Nanobody variants against a GP-PDE domain-containing protein

Target: MRFQKRLLVLCLAMSSFAFAQDNKVLRIAHRGAMGHVTENTVESVLKAVEMKSDAIEIDVFKVKDGALMVHHDDTLERLTNGKGNIEQYTQAELQALLVDGKYKMPTLEDIITAINRKAVLNIELKGANTAEGTYAIIQQFKQKGWTNADFIISSFKWDELEKIAALDPNLDIAVLTSKEPADAIEFAHKIKAVAINPYFKTLNEKNVSKIKQAKLKIYPYTANEEKDIQRLKDLKVDGIITNFPERI

Starting nanobody, numbered sequentially: QVQLVESGGGLVQAGGSLRLSCAASRRRVMLDSMAWFRQAPGKEREFVAKISIRGPDTTYGDSVKGRFTISRDNAEYLVYLQMDSLKPEDTAVYYCAAGIVISDSVAESAFDYWGQGTQVTVSS

Predicted starting complex, target first:
């Protein structure tokens, strides 16, 4: 009993020291810098670059003519003067709309070009059947000097992650979940993902410890309030997805 | 989790050249930059050179500017330091370092991962 207690104290001291050395937290801008500029626009993404975000997250849909368009909702009404399901329109039809009354809906290529390698692009596969088209676009930019280090792929659609992981095993993948984060570990290992992106309110010391022991990074979404951000920093997450990168 | 391994150190005559290499582990997620530092006997560790992982940006310490060149492989897993016109005062242990966040700083505190170092000795 006394020998085990002394060993436990020594292990805790060593663990605390190692934990303190990995205390930096990545700033991950949600849908661009959506707290400052309209979400999922070139302008919002450029704002996130200006704010020195380490990574910038956006959402993609494969639309009627196969283009990958950058937008969050599967419908058009919240942010555009259009109606109905985004996947029923062509790129040309969607780019004729106004986002938030003044912006052009971007293609994925528009966003990759705008960032110009100044931050990692986190591409969320939001719509159906986006994996192949996203991979093809990444390959086009790799011929122009981009590398896999410029991208991380995320999704709540785990079958889409399986598809893109099969296309390039060296592509960084983050598994999104709104359920118990530790339950995503098995799938993350299956596809050799690098991270779990959990809903921030599901995190606690126990599941953070399990995920770290599984050698996966933790990038919770979407924490905007200073107290929630501080709680996540205290849990020693690896990055925070936020509308307000300056608060990280 | 990020492991950095330096190689290419050794003994060289003054005026000569050496090329150092640093290999980073494959599980590098969101690294921003890699750098070289050096520590000569009896001196503090000093900044040598820094390169962005995702672009052409490089920065050099004043004592090596014009003589040293930092570069990287297109695969982003290797960083090199080409050292030309070597002087006895370049004798040091050279350390590879990596930073995970975007920073303009060249201070040691801007870098999160460090290699074990490689000895460079420049004889007169």
């Amino acid at each position: 009993m006394r020998f085990q207690k002394r060993l436990l104290v020594l292990c805790l001291a060593m663990s605390s020291f190692a934990f303190a050395q990995d205390n930096k937290v990545l700033r991950i801008a949600h849908r661009g810098a959506m707290g400052h500029v309209t979400e999922n626009t070139v302008e919002s993404v450029l704002k996130a670059v200006e704010m020195k975000s380490d990574a910038i997250e956006i959402d993609v849909f494969k639309v009627k003519d196969g283009a990958l368009m950058v937008h969050h909702d599967d419908t058009l009404e919240r942010l555009t003067n259009g109606k109905g399901n985004i996947e029923q329109y062509t790129q040309a039809e969607l780019q004729a709309l106004l986002v938030d009354g003044k912006y052009k809906m971007p293609t994925l290529e528009d966003i990759i070009t705008a960032i110009n390698r100044k931050a990692v692009l986190n591409i969320e596969l939001k719509g159906a059947n986006t994996a192949e088209g996203t991979y093809a676009i990444i390959q086009q930019f790799k011929q122009k000097g981009w590398t896999n280090a410029d991208f991380i792929i995320s999704s709540f659609k785990w079958d889409e992650l399986e598809k893109i992981a099969a296309l390039d095993p060296n592509l960084d993948i983050a598994v999104l979940t709104s359920k118990e984060p530790a339950d995503a570990i098995e799938f993350a290992h299956k596809i050799k993902a690098v991270a779990i992106n959990p809903y921030f309110k599901t995190l606690n010391e126990k599941n953070v410890s399990k995920i770290k022991q599984a050698k996966l990074k933790i990038y919770p979404y979407t924490a905007n309030e200073e107290k929630d951000i501080q709680r996540l920093k205290d849990l020693k997450v690896d990055g925070i997805i936020t509308n307000f990168p300056e608060r990280i | 989790q990020v492991q950095l391994v330096e190689s290419g150190g050794g003994l060289v005559q003054a005026g000569g050249s050496l090329r150092l290499s640093c290999a980073a582990s494959r599980r590098r997620v969101m690294l921003d930059s890699m750098a070289w530092f050096r520590q000569a006997p009896g001196k503090e560790r000093e900044f040598v050179a820094k390169i962005s992982i995702r672009g052409p940006d490089t920065t050099y310490g004043d004592s090596v500017k014009g003589r040293f060149t930092i570069s990287r492989d297109n695969a982003e897993y290797l960083v090199y330091l080409q050292m030309d016109s070597l002087k006895p005062e370049d004798t040091a242990v050279y350390y590879c370092a990596a930073g995970i966040v975007i920073s303009d700083s060249v201070a040691e505190s801007a870098f999160d991962y460090w290699g074990q170092g490689t000895q460079v000795t420049v004889s007169s």

All structures and outcomes here come from computer prediction, not laboratory measurement.

1. Q: Does changing binder Arg54 to Tyr, Ile102 to Gln and Asp112 to Gln improve or worsen predicted binding? A: It worsens it greatly. In the starting design, Arg54 (CDR2) rests against target Arg117, Val120 and Asp150. In CDR3, Ile102 lies against target Lys52 and Asp54, and Asp112 forms a salt bridge with target Lys24. The variant has no reliable pose, perhaps because two complementary charges disappear together.

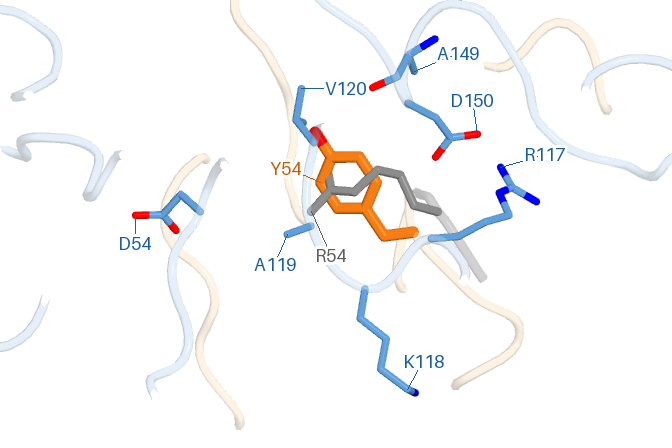
Arg54 to Tyr on the earlier pose, near Arg117, Val120 and Asp150, with the old side chain gray, the new orange and target residues blue. These views use one predicted model apiece and draw its polar contacts as dashes; only those that persist from model to model count as bonds in the text.

2. Q: Do Arg27 to Ala, Met30 to Val and Asp112 to Ser favour or disfavour modelled binding? A: They strongly disfavour it, leaving placement uncertain. Binder Arg27 has no stable contact to lose, but Met30 (CDR1) nestles among target Leu26, Ala55, Val120 and Tyr219. Valine may be too short for this hydrophobic patch, and serine lacks the charge that pairs with target Lys24.

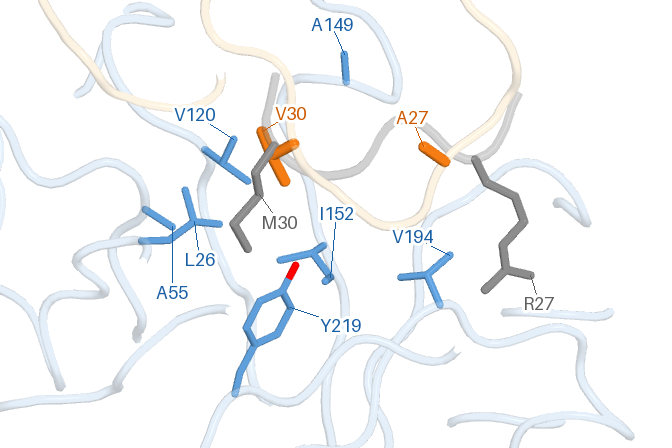
Met30 to Val and Arg27 to Ala on the earlier pose, near target Leu26, Val120 and Val194.

3. Q: Would Met30 to Ile, Ile53 to Leu and Asp112 to Tyr hurt predicted binding? A: Yes, badly, and no dependable pose emerges. Ile53 only grazes target Arg117 and Ala149, so the likelier causes are the missing Asp112 charge or a branched isoleucine fitting poorly where flexible methionine sits.

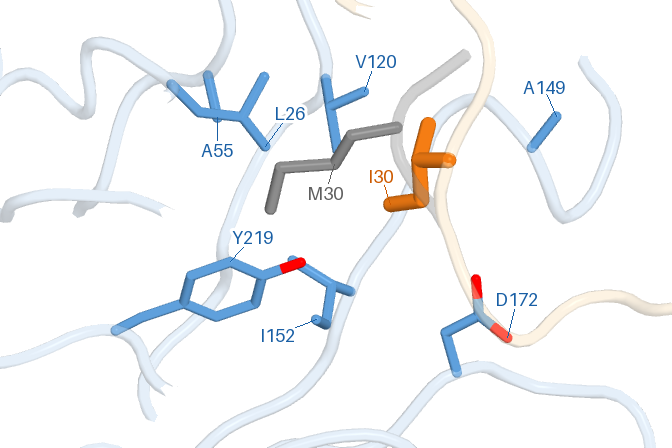
Met30 to Ile on the earlier pose, near target Leu26, Ala55, Val120 and Tyr219.

4. Q: True or false: Arg27 to Tyr, Arg54 to Lys and Asp104 to Tyr change computed binding very little. A: False; it deteriorates, and the pose becomes uncertain. Lysine keeps Arg54's charge but offers fewer hydrogen-bond donors, while tyrosine cannot reproduce the salt bridge from Asp104 (CDR3) to target Lys52. Either could matter.

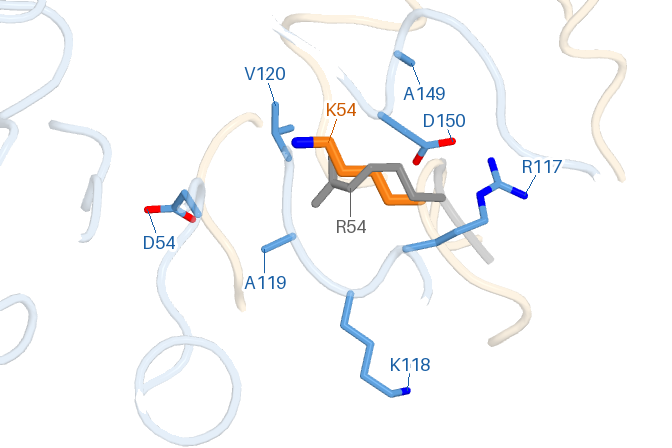
Arg54 to Lys on the earlier pose, near target Arg117, Val120 and Asp150.

5. Q: Do Arg28 to Gly, Gly55 to Trp and Ala107 to Arg improve or worsen predicted binding? A: They improve it greatly, and all three enter the working design. Arg28 only brushes target Asp172, whereas Gly28 hydrogen-bonds to it through the backbone. Gly55 skims target Arg117, whereas Trp55 lays its large ring against target Val49, Lys52 and Lys118. Position 107 has no stable contact either way. The pose shifts, letting binder Arg27 hydrogen-bond to the backbone of target Pro169 and Leu171 and easing a like-charge encounter between framework Arg72 and target Arg117.

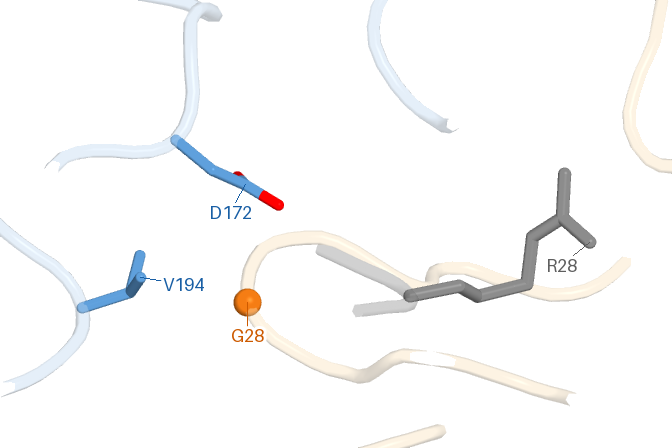
Arg28 to Gly near target Asp172 and Val194, with the old binder laid onto the new pose.

6. Q: Do Arg27 to Lys and Ser109 to Ala favour or disfavour modelled binding? A: Neither, it seems, and the working design stands. Lysine keeps the hydrogen bonds to the backbone of target Pro169 and Leu171 and the contact with Val194, losing only the bond to Lys192. Position 109 (CDR3) holds target Lys24 through its backbone, which alanine does too.

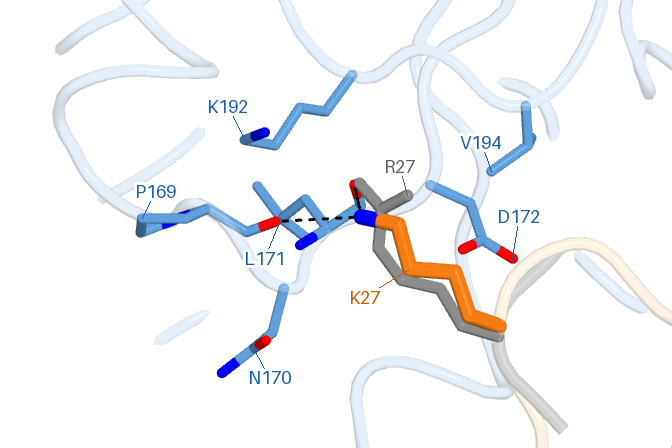
Arg27 to Lys near target Pro169, Leu171, Lys192 and Val194.

7. Q: Would Arg54 to Leu and Ser109 to Ile hurt predicted binding? A: Yes, severely, with no trustworthy pose. In the working design, Arg54 forms a salt bridge with target Asp150 and hydrogen-bonds to the backbone of target Arg117 and Ala149. Leucine's side chain can do neither. Bulkier Ile109 might also disturb the backbone bond to target Lys24.

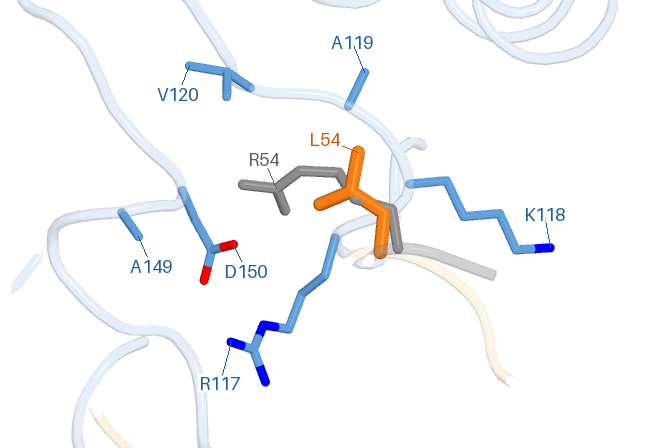
Arg54 to Leu on the earlier pose, near target Arg117, Ala149 and Asp150.

8. Q: True or false: Gly28 to Arg, Trp55 to Gly and Ile100 to Thr change computed binding very little. A: False; it deteriorates sharply. The pose shifts, and Arg28 meets target Ala193 and Val194 instead of Asp172. Gly55 supplies none of tryptophan's packing. Position 100 touches target Lys24, Leu26 and Asp54 lightly with either residue, so the two reversions are the likelier cause.

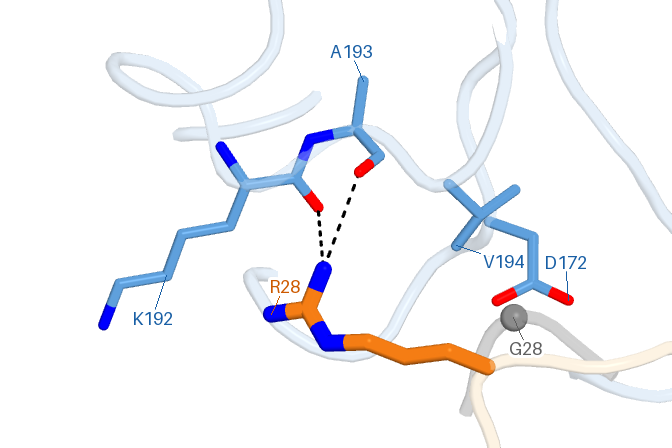
Gly28 to Arg near target Asp172, Ala193 and Val194.

9. Q: Do Gly28 to Arg, Trp55 to Gly and Val101 to Leu improve or worsen predicted binding? A: They worsen it greatly. Leu101 (CDR3) adds target Leu26 to valine's contact with Lys24. However, the Gly28 bond and Trp55 packing vanish, and the shifted pose returns binder Arg72 to the vicinity of target Arg117, which may outweigh any gain.

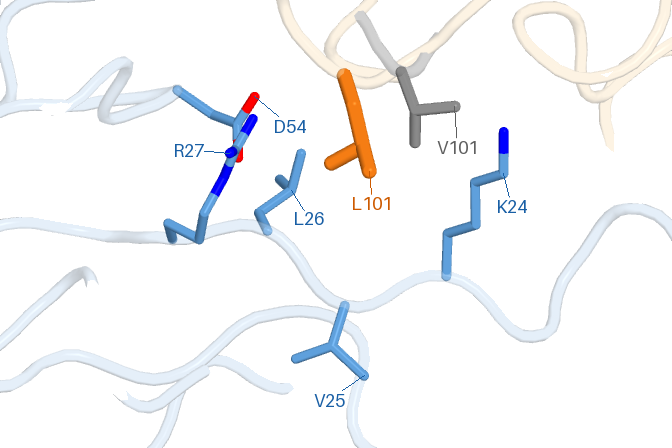
Val101 to Leu near target Lys24 and Leu26.

10. Q: Do Arg54 to Ser and Phe111 to Tyr favour or disfavour modelled binding? A: They strongly disfavour it, and the pose is unresolved. Phe111 (CDR3) only grazes target Lys24, and tyrosine adds just a hydroxyl. Suspicion falls mainly on serine, which is too short and lacks the charge to replace arginine at target Asp150.

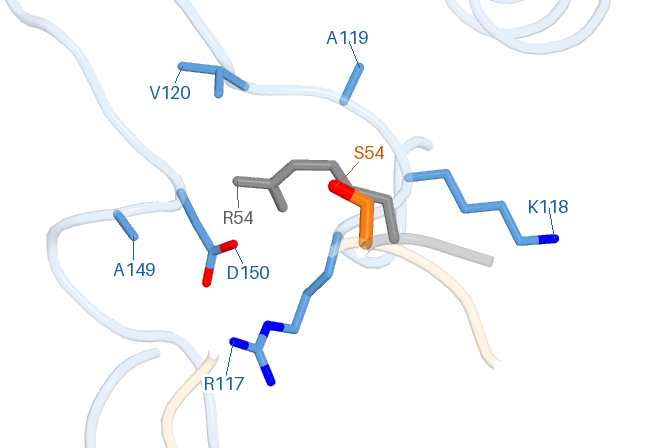
Arg54 to Ser on the earlier pose, near target Arg117, Ala149 and Asp150.

11. Q: Would Met30 to Val and Arg54 to Val hurt predicted binding? A: Yes, heavily, leaving no reliable pose. Met30 reaches target Leu26, Ala55, Val120, Ile152 and Tyr219, while Arg54 ties CDR2 to target Asp150 and nearby backbone. Short, nonpolar valine probably underfills the first site and cannot make the second's polar bonds.

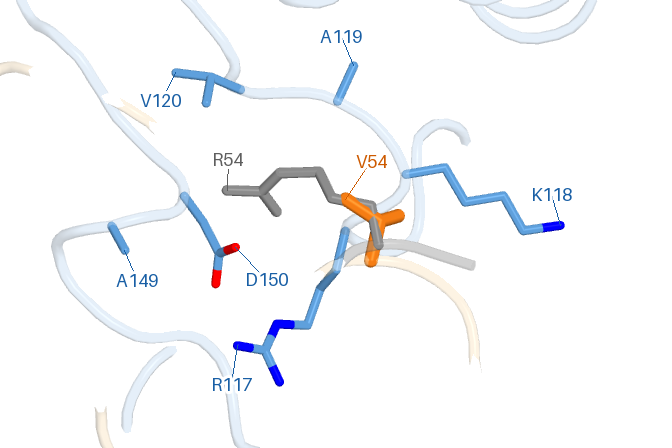
Arg54 to Val on the earlier pose, near target Arg117, Ala149 and Asp150.

12. Q: True or false: Gly28 to Arg, Trp55 to Gly and Gly99 to Ala change computed binding very little. A: False; it falls steeply. Position 99 has no lasting contact before or after. Arg28 moves to target Lys192 and Val194, Trp55's packing disappears, and binder Arg27 loses its bonds to target Pro169 and Leu171. This reversion pair repeatedly fares poorly despite Arg107, suggesting that Gly28, Trp55 or both drive the earlier gain.

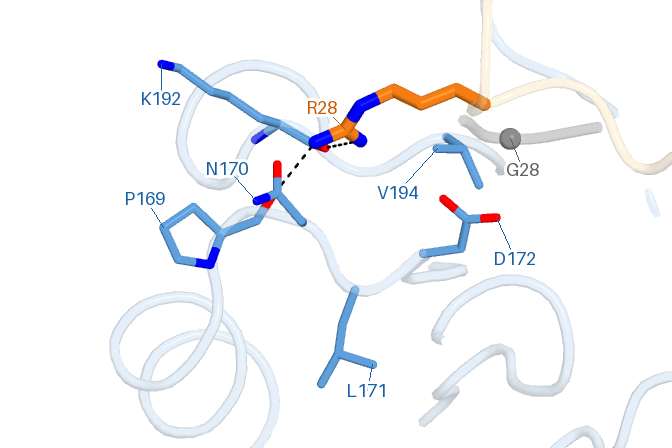
Gly28 to Arg near target Asp172, Lys192 and Val194.

13. Q: Do Arg27 to Asp, Gly28 to Ile and Ala110 to Asn improve or worsen predicted binding? A: They worsen it greatly, and placement becomes uncertain. Aspartate cannot donate the hydrogen bonds that arginine or lysine offers the target backbone, and isoleucine may crowd Gly28's approach to target Asp172. Ala110 (CDR3) has only a faint contact with target Lys24 to lose.

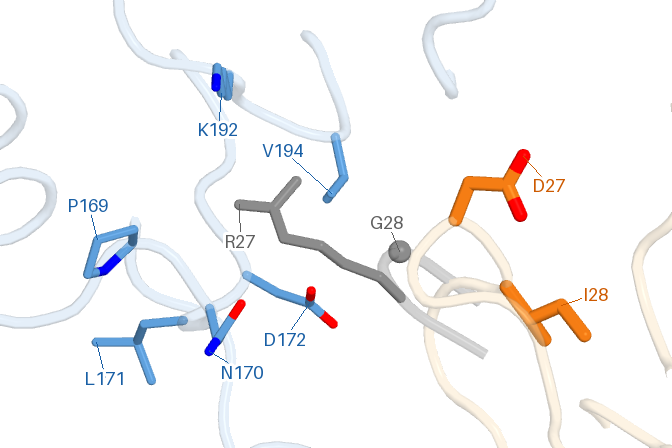
Arg27 to Asp and Gly28 to Ile near target Pro169, Leu171 and Asp172.

14. Q: Do Leu31 to Ile and Ala110 to Ile favour or disfavour modelled binding? A: They favour it, and both join the working design. Position 31 (CDR1) has no stable target contact with either residue, and Ile110 merely adds a light touch on target Asp22 to that on Lys24. The contacts do little to explain the gain.

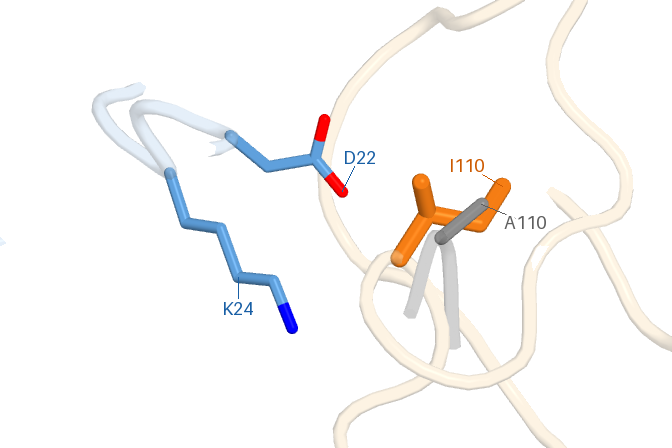
Ala110 to Ile near target Asp22 and Lys24.

15. Q: Would Arg27 to Ser, Arg54 to Thr and Tyr113 to Arg hurt predicted binding? A: Yes, greatly, with no dependable pose. Short hydroxyl side chains probably cannot reach the target backbone that both arginines hold, and threonine forfeits the salt bridge to target Asp150. Tyr113 (CDR3) brushes target Lys217, which might repel an arginine.

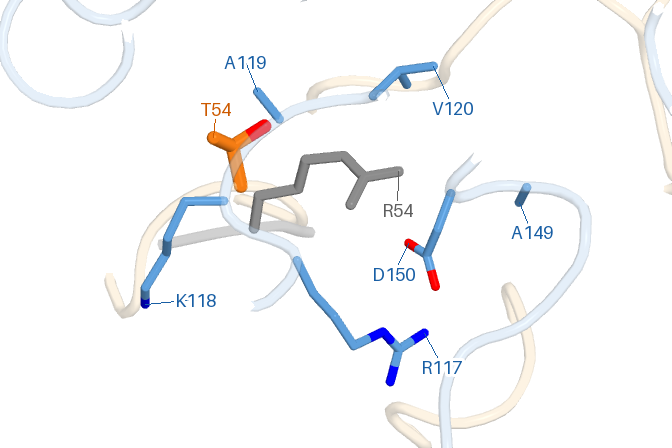
Arg54 to Thr on the earlier pose, near target Arg117, Ala149 and Asp150.

16. Q: True or false: Arg26 to Leu, Ile110 to Asn and Phe111 to Glu change computed binding very little. A: False; it deteriorates sharply, and the pose is unresolved. Arg26 (CDR1) rests on target Ala149 and forms a salt bridge with Asp172, which leucine cannot keep. Ile110 and Phe111 touch the target only lightly, though polar replacements might unsettle CDR3.

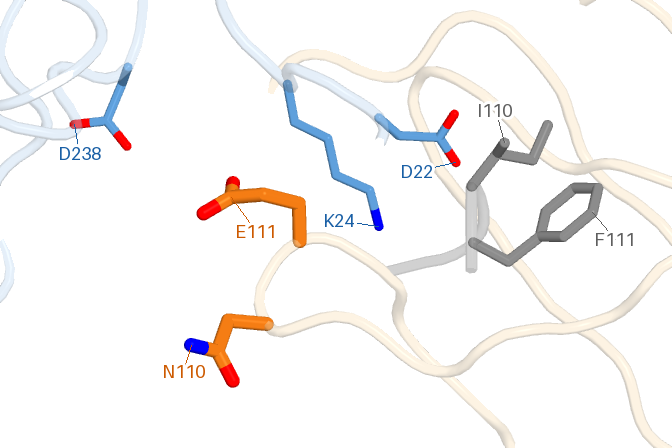
Phe111 to Glu and Ile110 to Asn on the earlier pose, near target Asp22, Lys24 and Asp238.

17. Q: Do Val29 to Asp, Met30 to Phe and Asp32 to Asn improve or worsen predicted binding? A: They improve it, and all three CDR1 replacements are kept. Val29 only grazes target Lys217, whereas Asp29 forms a salt bridge with it. Phe30 retains methionine's contacts with target Leu26, Ala55 and Val120 and adds Asp54. Asn32 newly brushes target Asp54, where removing a negative charge may ease repulsion. Their separate contributions are unknown.

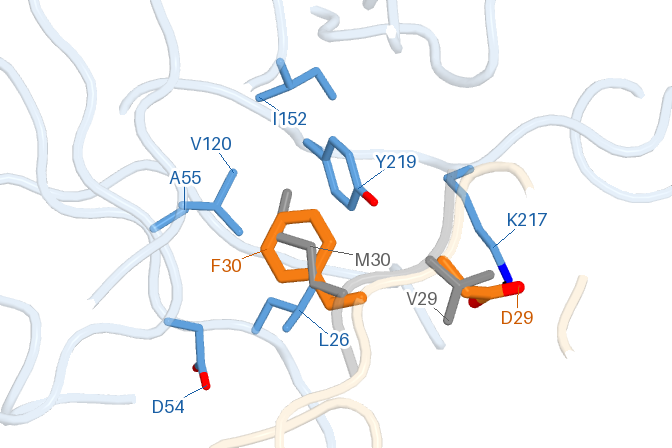
Met30 to Phe and Val29 to Asp near target Leu26, Ala55, Val120 and Lys217.

This last variant is the best overall, with a confidently modelled interface and far better predicted binding than the start.

Final design: QVQLVESGGGLVQAGGSLRLSCAASRRGDFINSMAWFRQAPGKEREFVAKISIRWPDTTYGDSVKGRFTISRDNAEYLVYLQMDSLKPEDTAVYYCAAGIVISDSVRESIFDYWGQGTQVTVSS

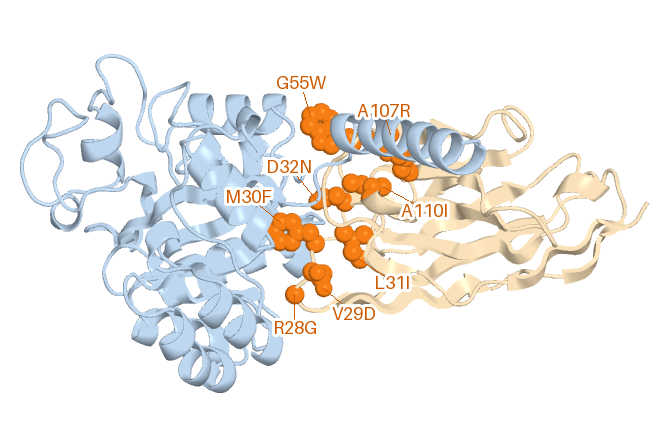
The final complex, target pale blue and binder pale orange, with side chains that differ from the start as orange spheres.

Because replacements come in groups, the preferences are inferences. In CDR1, the predictions favour Arg26 and Asp29 opposite target Asp172 and Lys217, arginine or lysine at 27 to bond with the target backbone, and glycine at 28. Position 30 suits phenylalanine or methionine against target Leu26, Ala55 and Val120. In CDR2, they favour Arg54 at target Asp150 and the broad ring of Trp55 against target Val49, Lys52 and Lys118.

In CDR3, they favour hydrophobic Val101 and Ile102 against the target's Lys24, Leu26, Lys52 and Asp54, a small residue at 109, and Asp112 opposite target Lys24. Ser105, Arg107, Ser109 and Ile110 meet target Asp22 in the final model.

The predictions argue against replacing Arg54, removing the charge at 26 or 112, putting valine or isoleucine at 30, and giving up Gly28 and Trp55 together.